User: My target is a CheW-like domain-containing protein from Deinococcus, or possibly one domain of it, and my binder is a nanobody.

Target sequence: MTRLERRAARLAAPLDAQRPPVNALLLRVAGEEYAAPLAQLLEILPANLTALPRTAPHVAGLQVVRGELLGVLRADVLLTGRAHPPPRPGRVLVTAAGAGTCGLLVDDATDLVWVDDQLQPAPFHSPGVSGLTAAGLAVLDLHRLLHALPAPWRPAP

Starting nanobody: QVQLQESGGGLVQAGGSLRLSCAASGQTGDLNMTGWFRQAPGKEREFVALIFLSAGTKYYADSVQGRFTISRDNAETTVYLQMNSLKPEDTAVYYCAARLRGEDGPDGAFAYWGQGTQVTVSS

Predicted starting complex, target first:
């Protein structure tokens, strides 16, 4: 049995003894905390945006990444329906989007955490939120968030 | 498939330094991130450090911030952990782990793990 096979067997043991130490990134948007799965992240960059004139409110701008242009969307607009003052410094989360990549501007990306895969349903319908942890932390699905129509929505207070 | 091999562990006096290496082989072209984890006897495995390989963005556990530095070679197939100011509580088996682009493993991020290298810090 390979070492990977033995490790997979240990990870199948009771959750308290074998759980992964981290699987998600804690981030902040418009004063609220969210978690994004590490599995959906290709890169995390300091924000360095060139604004685009006359674009939709959810468009943050462009960022040059290794000589190529990355389109960046505003997480605050996608999550809250409302633009907030731009973060200084902000972070750009890079994820797959169709055949390419897309960036998501957030206020900060502070820590790595573990989130359970058994999430509670959110009390609101949001295509970008997979559910809540037991502590009430909203867990994002970045791919669904980026495919959502730019319609206003909010978590129930 | 990717295989990971740690090296550089050993016995060191408190206050000393070690550098661990994690060499990746196999289908390494899609490596996305590599991290270091550790497990002391009788304790749960804990996070130590992570690097996103392309831009080099790094995260550290609070217990090692300022003492440990994660880095990578130019080919992005070997990742290092420079461990300075070592303490007896740093004693553990250290593991590297990696994720390839597009993988959604059961633990959410890391499907590939090395066999581990022992670090022992004597007081």
């Amino acid at each position: 049995m390979t070492r990977l096979e033995r490790r997979a067997a240990r990870l199948a043991a009771p959750l308290d003894a074998q759980r992964p130490p981290v699987n998600a990134l804690l981030l902040r948007v418009a004063g609220e905390e969210y978690a994004a799965p590490l599995a959906q992240l290709l890169e995390i960059l300091p924000a360095n945006l060139t604004a685009l004139p006359r674009t939709a409110p959810h468009v943050a701008g462009l960022q040059v990444v290794r000589g190529e242009l990355l389109g960046v969307l505003r997480a605050d607009v996608l999550l809250t329906g409302r633009a907030h003052p731009p973060p200084r410094p902000g972070r750009v989360l890079v994820t797959a989007a169709g055949a390419g990549t897309c960036g998501l501007l957030v206020d900060d990306a502070t820590d790595l955490v573990w989130v359970d895969d058994q999430l509670q349903p959110a009390p609101f319908h949001s295509p970008g939120v997979s559910g809540l942890t037991a502590a009430g932390l909203a867990v994002l699905d970045l791919h669904r968030l980026l495919h959502a129509l730019p319609a206003p929505w909010r978590p129930a207070p | 498939q990717v295989q990971l091999q740690e090296s550089g562990g050993g016995l060191v006096q408190a206050g000393g330094s070690l550098r661990l290496s994690c060499a990746a082989s196999g289908q390494t072209g899609d490596l996305n991130m590599t991290g270091w984890f550790r497990q002391a006897p009788g304790k749960e495995r804990e996070f130590v450090a992570l690097i996103f390989l392309s831009a080099g963005t790094k995260y550290y556990a609070d217990s090692v911030q300022g003492r440990f530095t994660i880095s990578r070679d130019n080919a992005e197939t070997t990742v290092y952990l420079q461990m300075n100011s070592l303490k007896p509580e740093d004693t553990a088996v250290y593991y590297c782990a990696a994720r390839l682009r597009g993988e959604d493993g059961p633990d959410g991020a890391f499907a590939y793990w090395g066999q581990g290298t022992q670090v022992t810090v004597s007081s």

Where is the binding site?

Reply: It lies mainly on target strands, including Leu42 to Leu45 and Ala109 to Leu112, along with the loop at Pro21 and Val22 and the helix at Leu38 and Ala39. Numbering is sequential along each chain, without an antibody scheme. All structures, and all judgments of whether an edit raises, lowers or preserves binding, are computed rather than measured. Each mutant builds on the best design so far, the parent.

User: Is binding lower or higher with tryptophan in place of the binder's Tyr59 and tyrosine in place of its Arg99?

Reply: Tyr59, in CDR2, rests on target Leu25, Ile44, Thr110 and Leu112 and hydrogen-bonds to the target's Ala109 backbone. Arg99, in CDR3, touches target Ala39. Predicted binding is far lower. No reliable pose emerges, so neither edit can be singled out, though both add rings that may fit poorly.

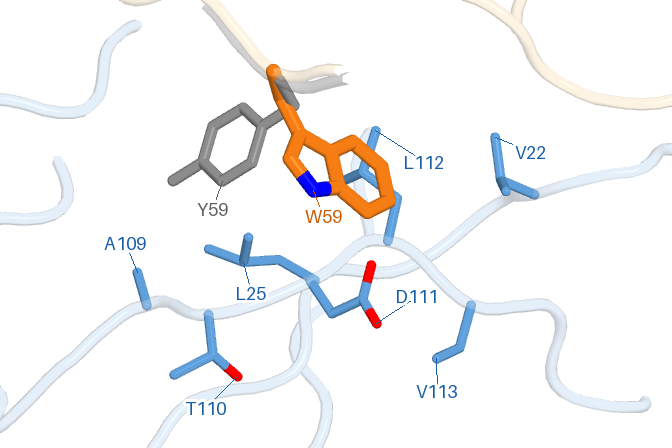
Tryptophan (orange) in place of Tyr59 (gray), overlaid on the parent's pose near target Leu25, Thr110 and Leu112 (blue). Each close-up shows one of several predicted models, with close polar atoms joined by dashes; the text follows the consensus of the predictions, so the two can differ.

User: Is phenylalanine in place of Asn32, with lysine in place of Phe52, bad news for binding?

Reply: Asn32, in CDR1, hydrogen-bonds to the target's Leu42 backbone, while Phe52, in CDR2, covers target Leu41 through Ile44. Yes, the prediction is very bad news. The complex cannot be modelled confidently, perhaps because a charge replaces a nonpolar ring at the interface.

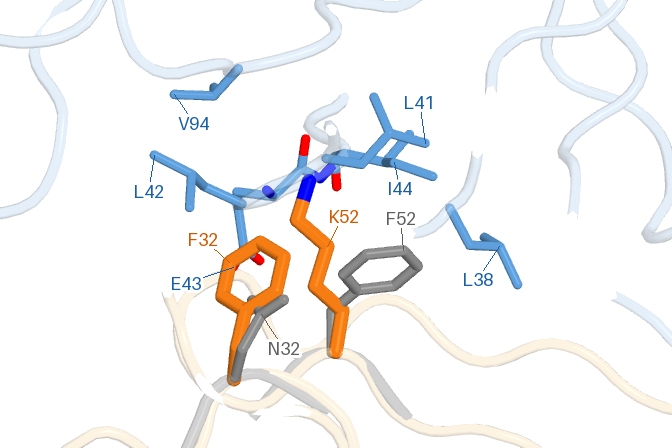
Lysine in place of Phe52 and phenylalanine in place of Asn32, overlaid near target Leu41 through Ile44.

User: Is binding preserved with arginine in place of Phe52 and valine in place of Thr57?

Reply: Both original residues touch target Ile44, and CDR2's Thr57 also hydrogen-bonds to its backbone. No, predicted binding is greatly reduced, with no dependable pose. Losing the ring, the threonine hydroxyl or both could be responsible.

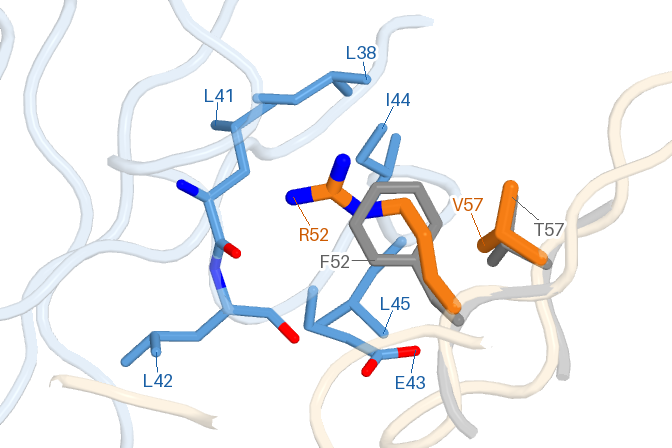
Arginine in place of Phe52 and valine in place of Thr57, overlaid near target Leu41 through Leu45.

User: Does binding fall or rise with phenylalanine in place of Asp104 and leucine in place of Ala111?

Reply: In CDR3, Asp104 grazes target Ala39 and Ala111 has no lasting contact. Binding is predicted to fall. Phe104 settles against target Ala39, but the binder shifts: its Ala55 loses target Glu43, and its Arg101 nears target Arg66. That loss and the charge repulsion may outweigh the added packing.

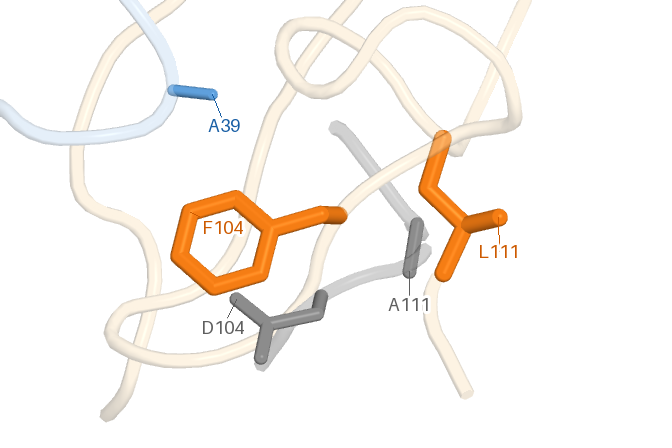
Phenylalanine in place of Asp104 and leucine in place of Ala111, with target Ala39.

User: Does binding suffer with isoleucine in place of Phe52 and arginine in place of Tyr59?

Reply: Both rings lie against the target's strands, sharing Ile44. Yes, modelled binding suffers greatly, and the binder's placement becomes uncertain. Removing two broad aromatic surfaces probably costs too much packing.

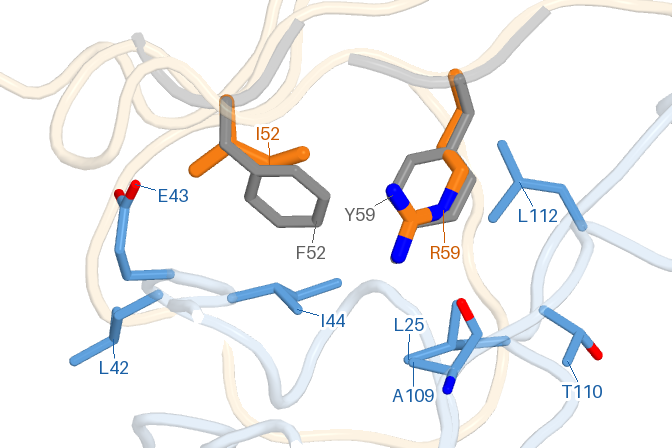
Arginine in place of Tyr59 and isoleucine in place of Phe52, overlaid near target Leu25, Ile44 and Leu112.

User: Is binding preserved with serine in place of Ala55?

Reply: Ala55, in CDR2, touches target Glu43 and bonds to it through the binder's backbone. Yes, predicted binding is essentially preserved, though the edit is not kept. The pose shifts, Ser55 only brushes target Glu43 to Leu45, and binder Ser54 loses a hydrogen bond to target Arg66. The added hydroxyl seems to find no partner here.

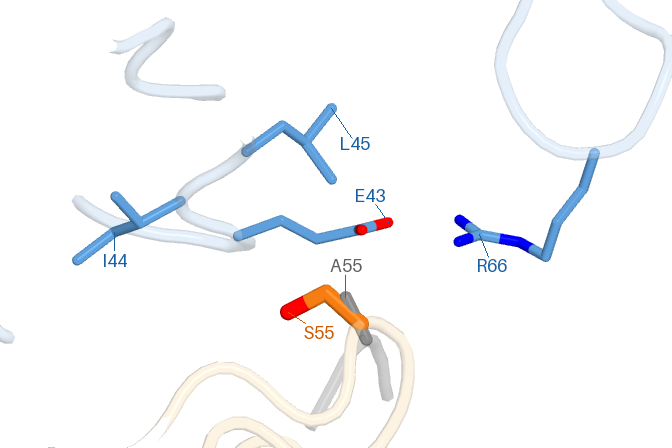
Serine in place of Ala55, with target Glu43, Ile44, Leu45 and Arg66.

User: Is binding lower or higher with valine in place of Phe110 and leucine in place of Tyr112?

Reply: In CDR3, Phe110 just reaches target Leu38, and Tyr112 has no stable target contact. Predicted binding is far lower, without a trustworthy pose. Such sparse contacts don't explain it; the rings may support the loop's shape.

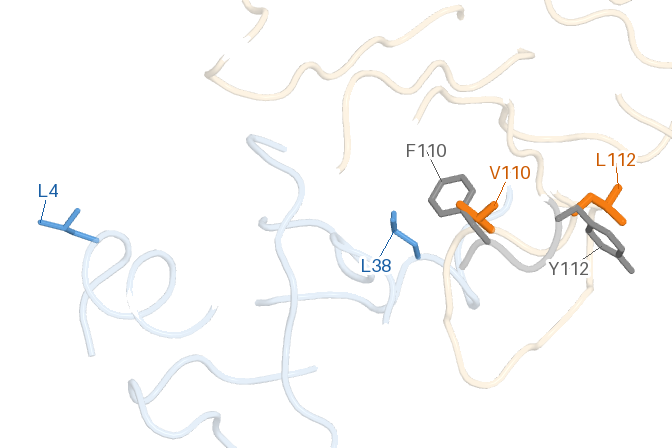
Valine in place of Phe110 and leucine in place of Tyr112, with target Leu4 and Leu38.

User: Is proline in place of the binder's Ala109 bad news?

Reply: This CDR3 alanine makes no persistent contact. No, the prediction is good news, and this mutant becomes the parent. Pro109 nestles against target Asn23 and Leu38, while binder Phe47 gains target Pro21 and binder Asp107 gains target Arg19. Proline's rigid ring may hold the loop in a suitable shape.

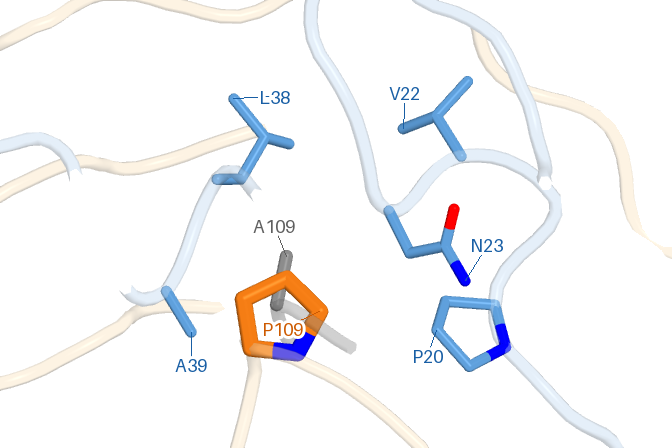
Proline in place of Ala109, with target Asn23, Leu38 and Ala39.

User: Does binding hold up with alanine in place of Phe52 and leucine in place of Pro109?

Reply: Phe52 now covers target Leu41, Glu43 and Ile44, and Pro109 meets target Asn23 and Leu38. No, computed binding drops sharply, leaving no clear pose. Lost aromatic packing and a looser loop are both plausible causes.

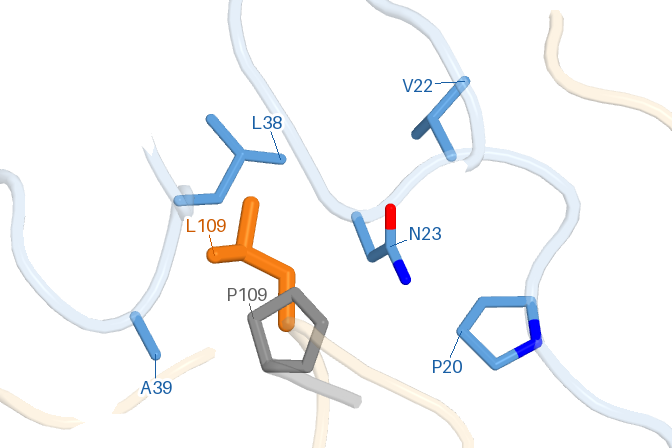
Leucine in place of Pro109, overlaid near target Asn23 and Leu38.

User: Is binding weaker or stronger with lysine in place of Leu50 and asparagine in place of Ser54?

Reply: In CDR2, Leu50 touches target Leu112, and Ser54 hydrogen-bonds to target Glu43 and Arg66. Predicted binding is much weaker, and the arrangement is unresolved. Burying lysine's charge against a leucine may be costly, though the asparagine could contribute.

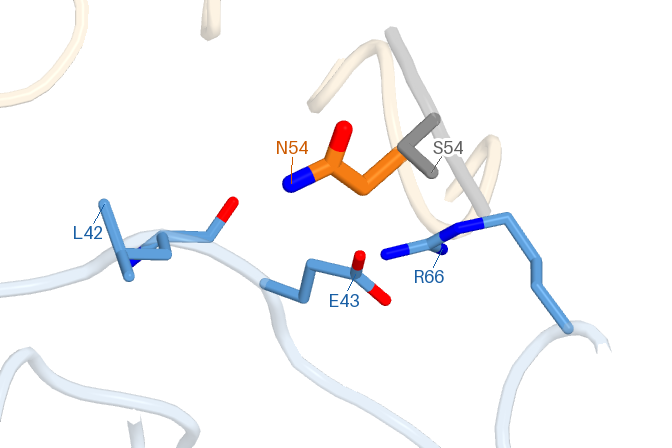
Asparagine in place of Ser54, overlaid near target Glu43 and Arg66.

User: Does histidine in place of Pro109 harm binding?

Reply: The proline sits against target Asn23 and Leu38. Yes, replacing it is predicted to do harm. His109 only skims target Pro20, and the binder loses contacts with target Gln18, Arg19 and Pro21, suggesting that proline helps seat more than its own side chain.

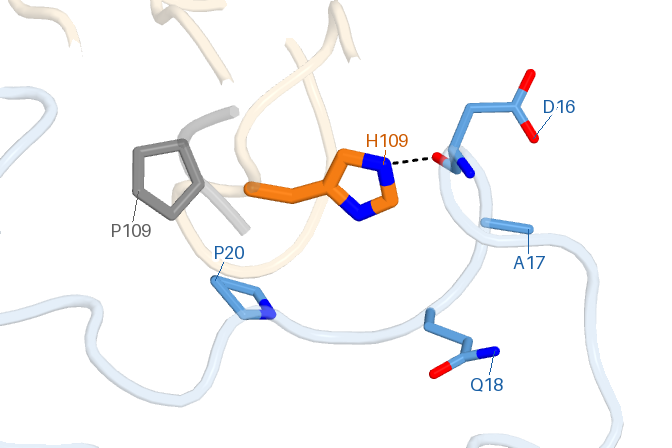
Histidine in place of Pro109, with the parent overlaid on the mutant's pose near target Gln18 and Pro20.

User: Is binding preserved with threonine in place of Arg101?

Reply: Arg101, in CDR3, leans on target Leu42. Yes, modelled binding is essentially preserved, and the parent stays. Thr101 hardly reaches that leucine, and contacts with target Gln18, Arg19 and Pro20 disappear, so these may matter little.

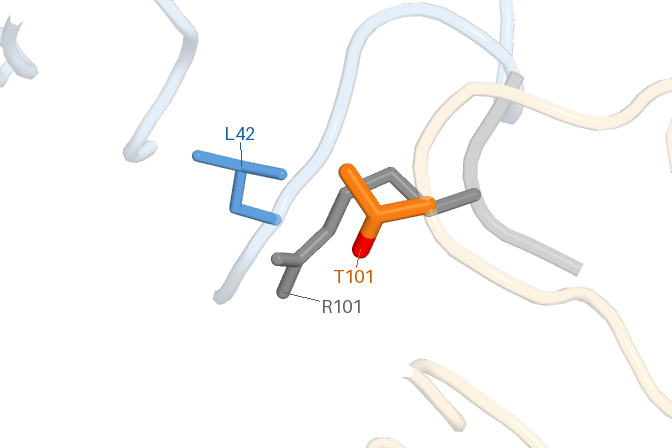
Threonine in place of Arg101, with target Leu42.

User: Is binding lower or higher with aspartate in place of Leu50?

Reply: Leu50 makes a nonpolar contact with target Leu112. Predicted binding is far lower, with no convincing pose. A carboxylate there would probably shed water without gaining a partner, a penalty that could also apply to the earlier lysine.

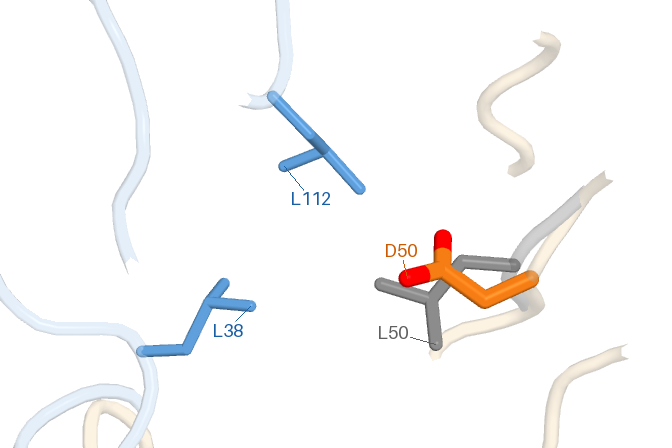
Aspartate in place of Leu50, overlaid near target Leu38 and Leu112.

User: Is asparagine in place of Thr57, with tyrosine in place of Gly102, bad news?

Reply: Thr57 bonds to the target's Ile44 backbone, while CDR3's Gly102 has no regular contact. Yes, it is very bad news for predicted binding. Asn57 still touches Ile44 but loses the bond. Tyr102 meets target Leu42, and binder Arg101 forms a salt bridge with target Glu43 while approaching the target's positive Arg66. The lost bond or the repulsion may dominate.

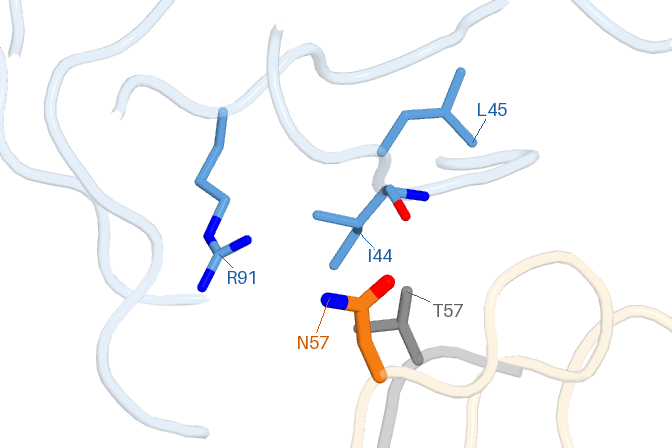
Asparagine in place of Thr57, with target Ile44, Leu45 and Arg91.

User: Is binding maintained with phenylalanine in place of Arg99 and tyrosine in place of Pro109?

Reply: Arg99 touches target Ala39 and now bonds to its backbone, while Pro109 contacts target Asn23 and Leu38. No, expected binding is greatly reduced, and no pose is credible. Phenylalanine cannot make that side-chain bond, and two bulky rings may crowd the helix.

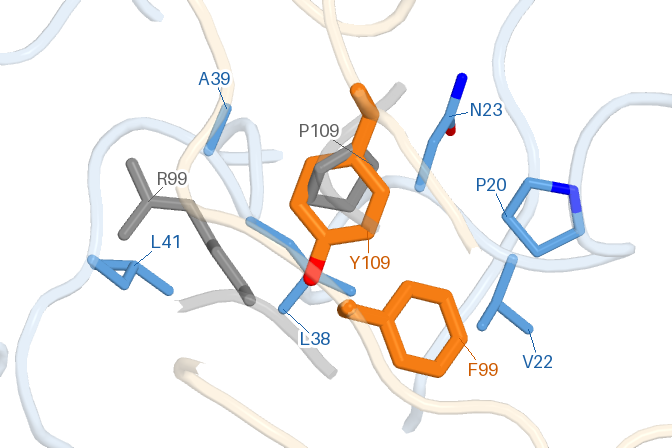
Tyrosine in place of Pro109 and phenylalanine in place of Arg99, with target Asn23, Leu38 and Ala39.

User: Does binding fall or rise with valine in place of Asn32 and serine in place of Ala55?

Reply: Asn32 bonds to the target's Leu42 backbone, and Ala55 now only grazes target Glu43 to Leu45. Predicted binding rises, and both edits join the parent. Val32 packs against target Leu42, and Ser55 hydrogen-bonds to target Glu43 and the Ile44 backbone. Binder Arg99 adds bonds to the target backbone at Leu38 and Leu41, and a contact with target Arg10 appears as one with Pro21 goes. Nonpolar packing, extra bonds or both may account for the gain.

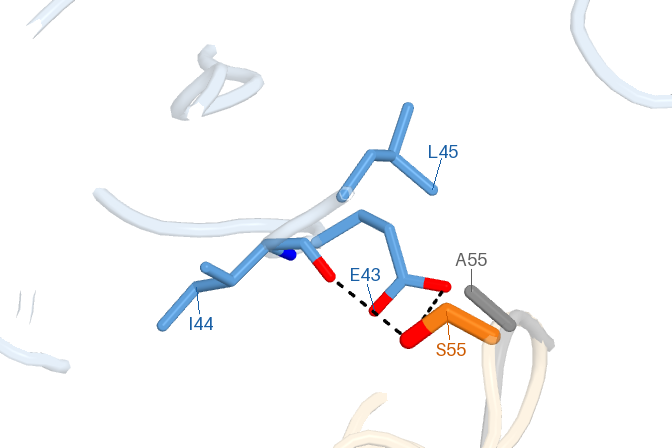
Serine in place of Ala55, with target Glu43, Ile44 and Leu45.

User: Is lysine in place of Ser54 bad for binding?

Reply: Ser54 hydrogen-bonds to target Arg66. No, the edit is predicted to help, and it is carried forward. Lys54 lies along target Glu43 and Arg66, while binder Ser55 loses its hold on Glu43. The longer chain may offer more packing, but no salt bridge appears, so the contacts explain this only partly.

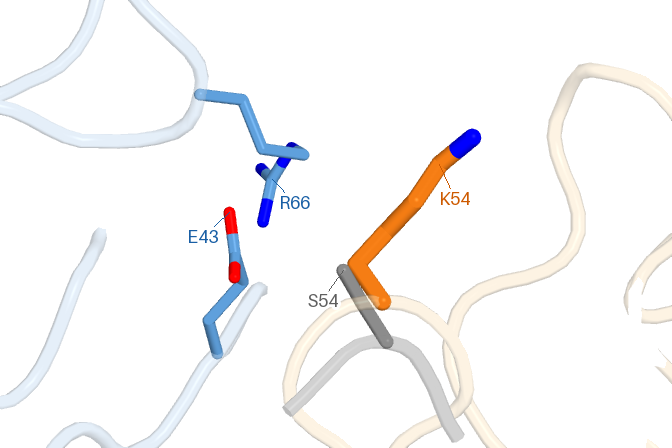
Lysine in place of Ser54, with target Glu43 and Arg66.

User: Is binding preserved with alanine in place of Ser55?

Reply: Ser55 still bonds to the target's Ile44 backbone. Yes, predicted binding is essentially preserved, and the parent keeps its serine. Ala55 only brushes target Glu43 to Leu45, suggesting that the hydroxyl adds little here.

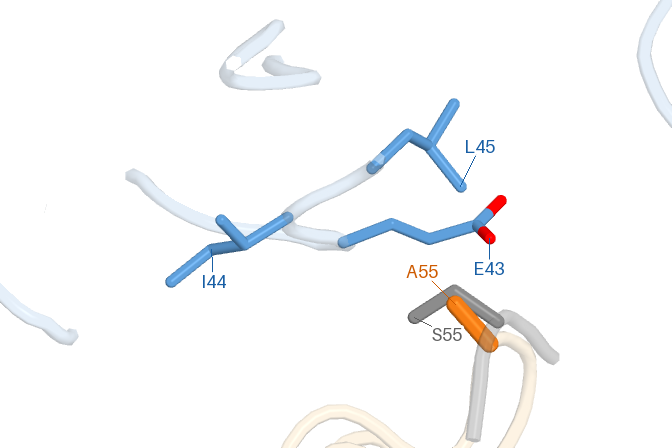
Alanine in place of Ser55, with target Glu43, Ile44 and Leu45.

User: Which design is best overall, and what does this target want?

Reply: The best carries Val32, Lys54, Ser55 and Pro109. It is predicted to bind far better than the start, with a confidently modelled interface.

Final nanobody: QVQLQESGGGLVQAGGSLRLSCAASGQTGDLVMTGWFRQAPGKEREFVALIFLKSGTKYYADSVQGRFTISRDNAETTVYLQMNSLKPEDTAVYYCAARLRGEDGPDGPFAYWGQGTQVTVSS

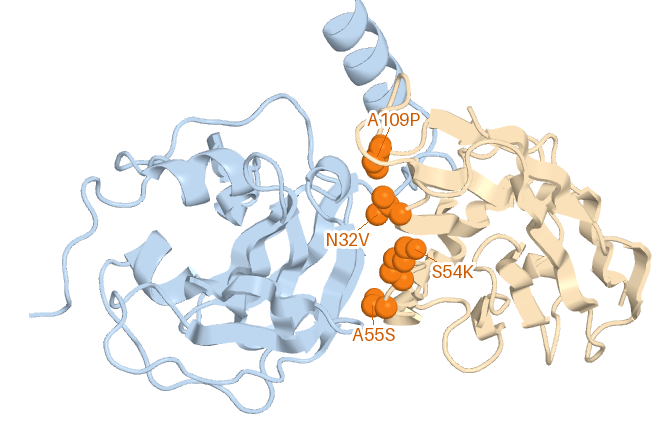
The final complex, with the target pale blue, the binder pale orange and the side chains that differ from the start as orange spheres.

The predictions favor a nonpolar CDR2 face on the target's strands: Leu50 against target Leu112, and aromatic Phe52 and Tyr59 around target Ile44, whose backbone bonds to binder Thr57. Framework Phe37 and Phe47, never edited, cover target Val22. In CDR3, they favor rigid Pro109 beside target Asn23 and Leu38, with Arg99 bonding to the target's Ala39 backbone. Binder position 54 does better with lysine than serine, and valine appears to suit position 32. Position 55 accepts alanine or serine, and 101 arginine or threonine.

They disfavor charge at binder position 50 and bulkier replacements for Pro109. Every mutant altering Phe52, Thr57, Tyr59, Arg99, Phe110 or Tyr112 also has far weaker predicted binding, so these are safest kept, although their edits all come in pairs and their individual importance remains an inference.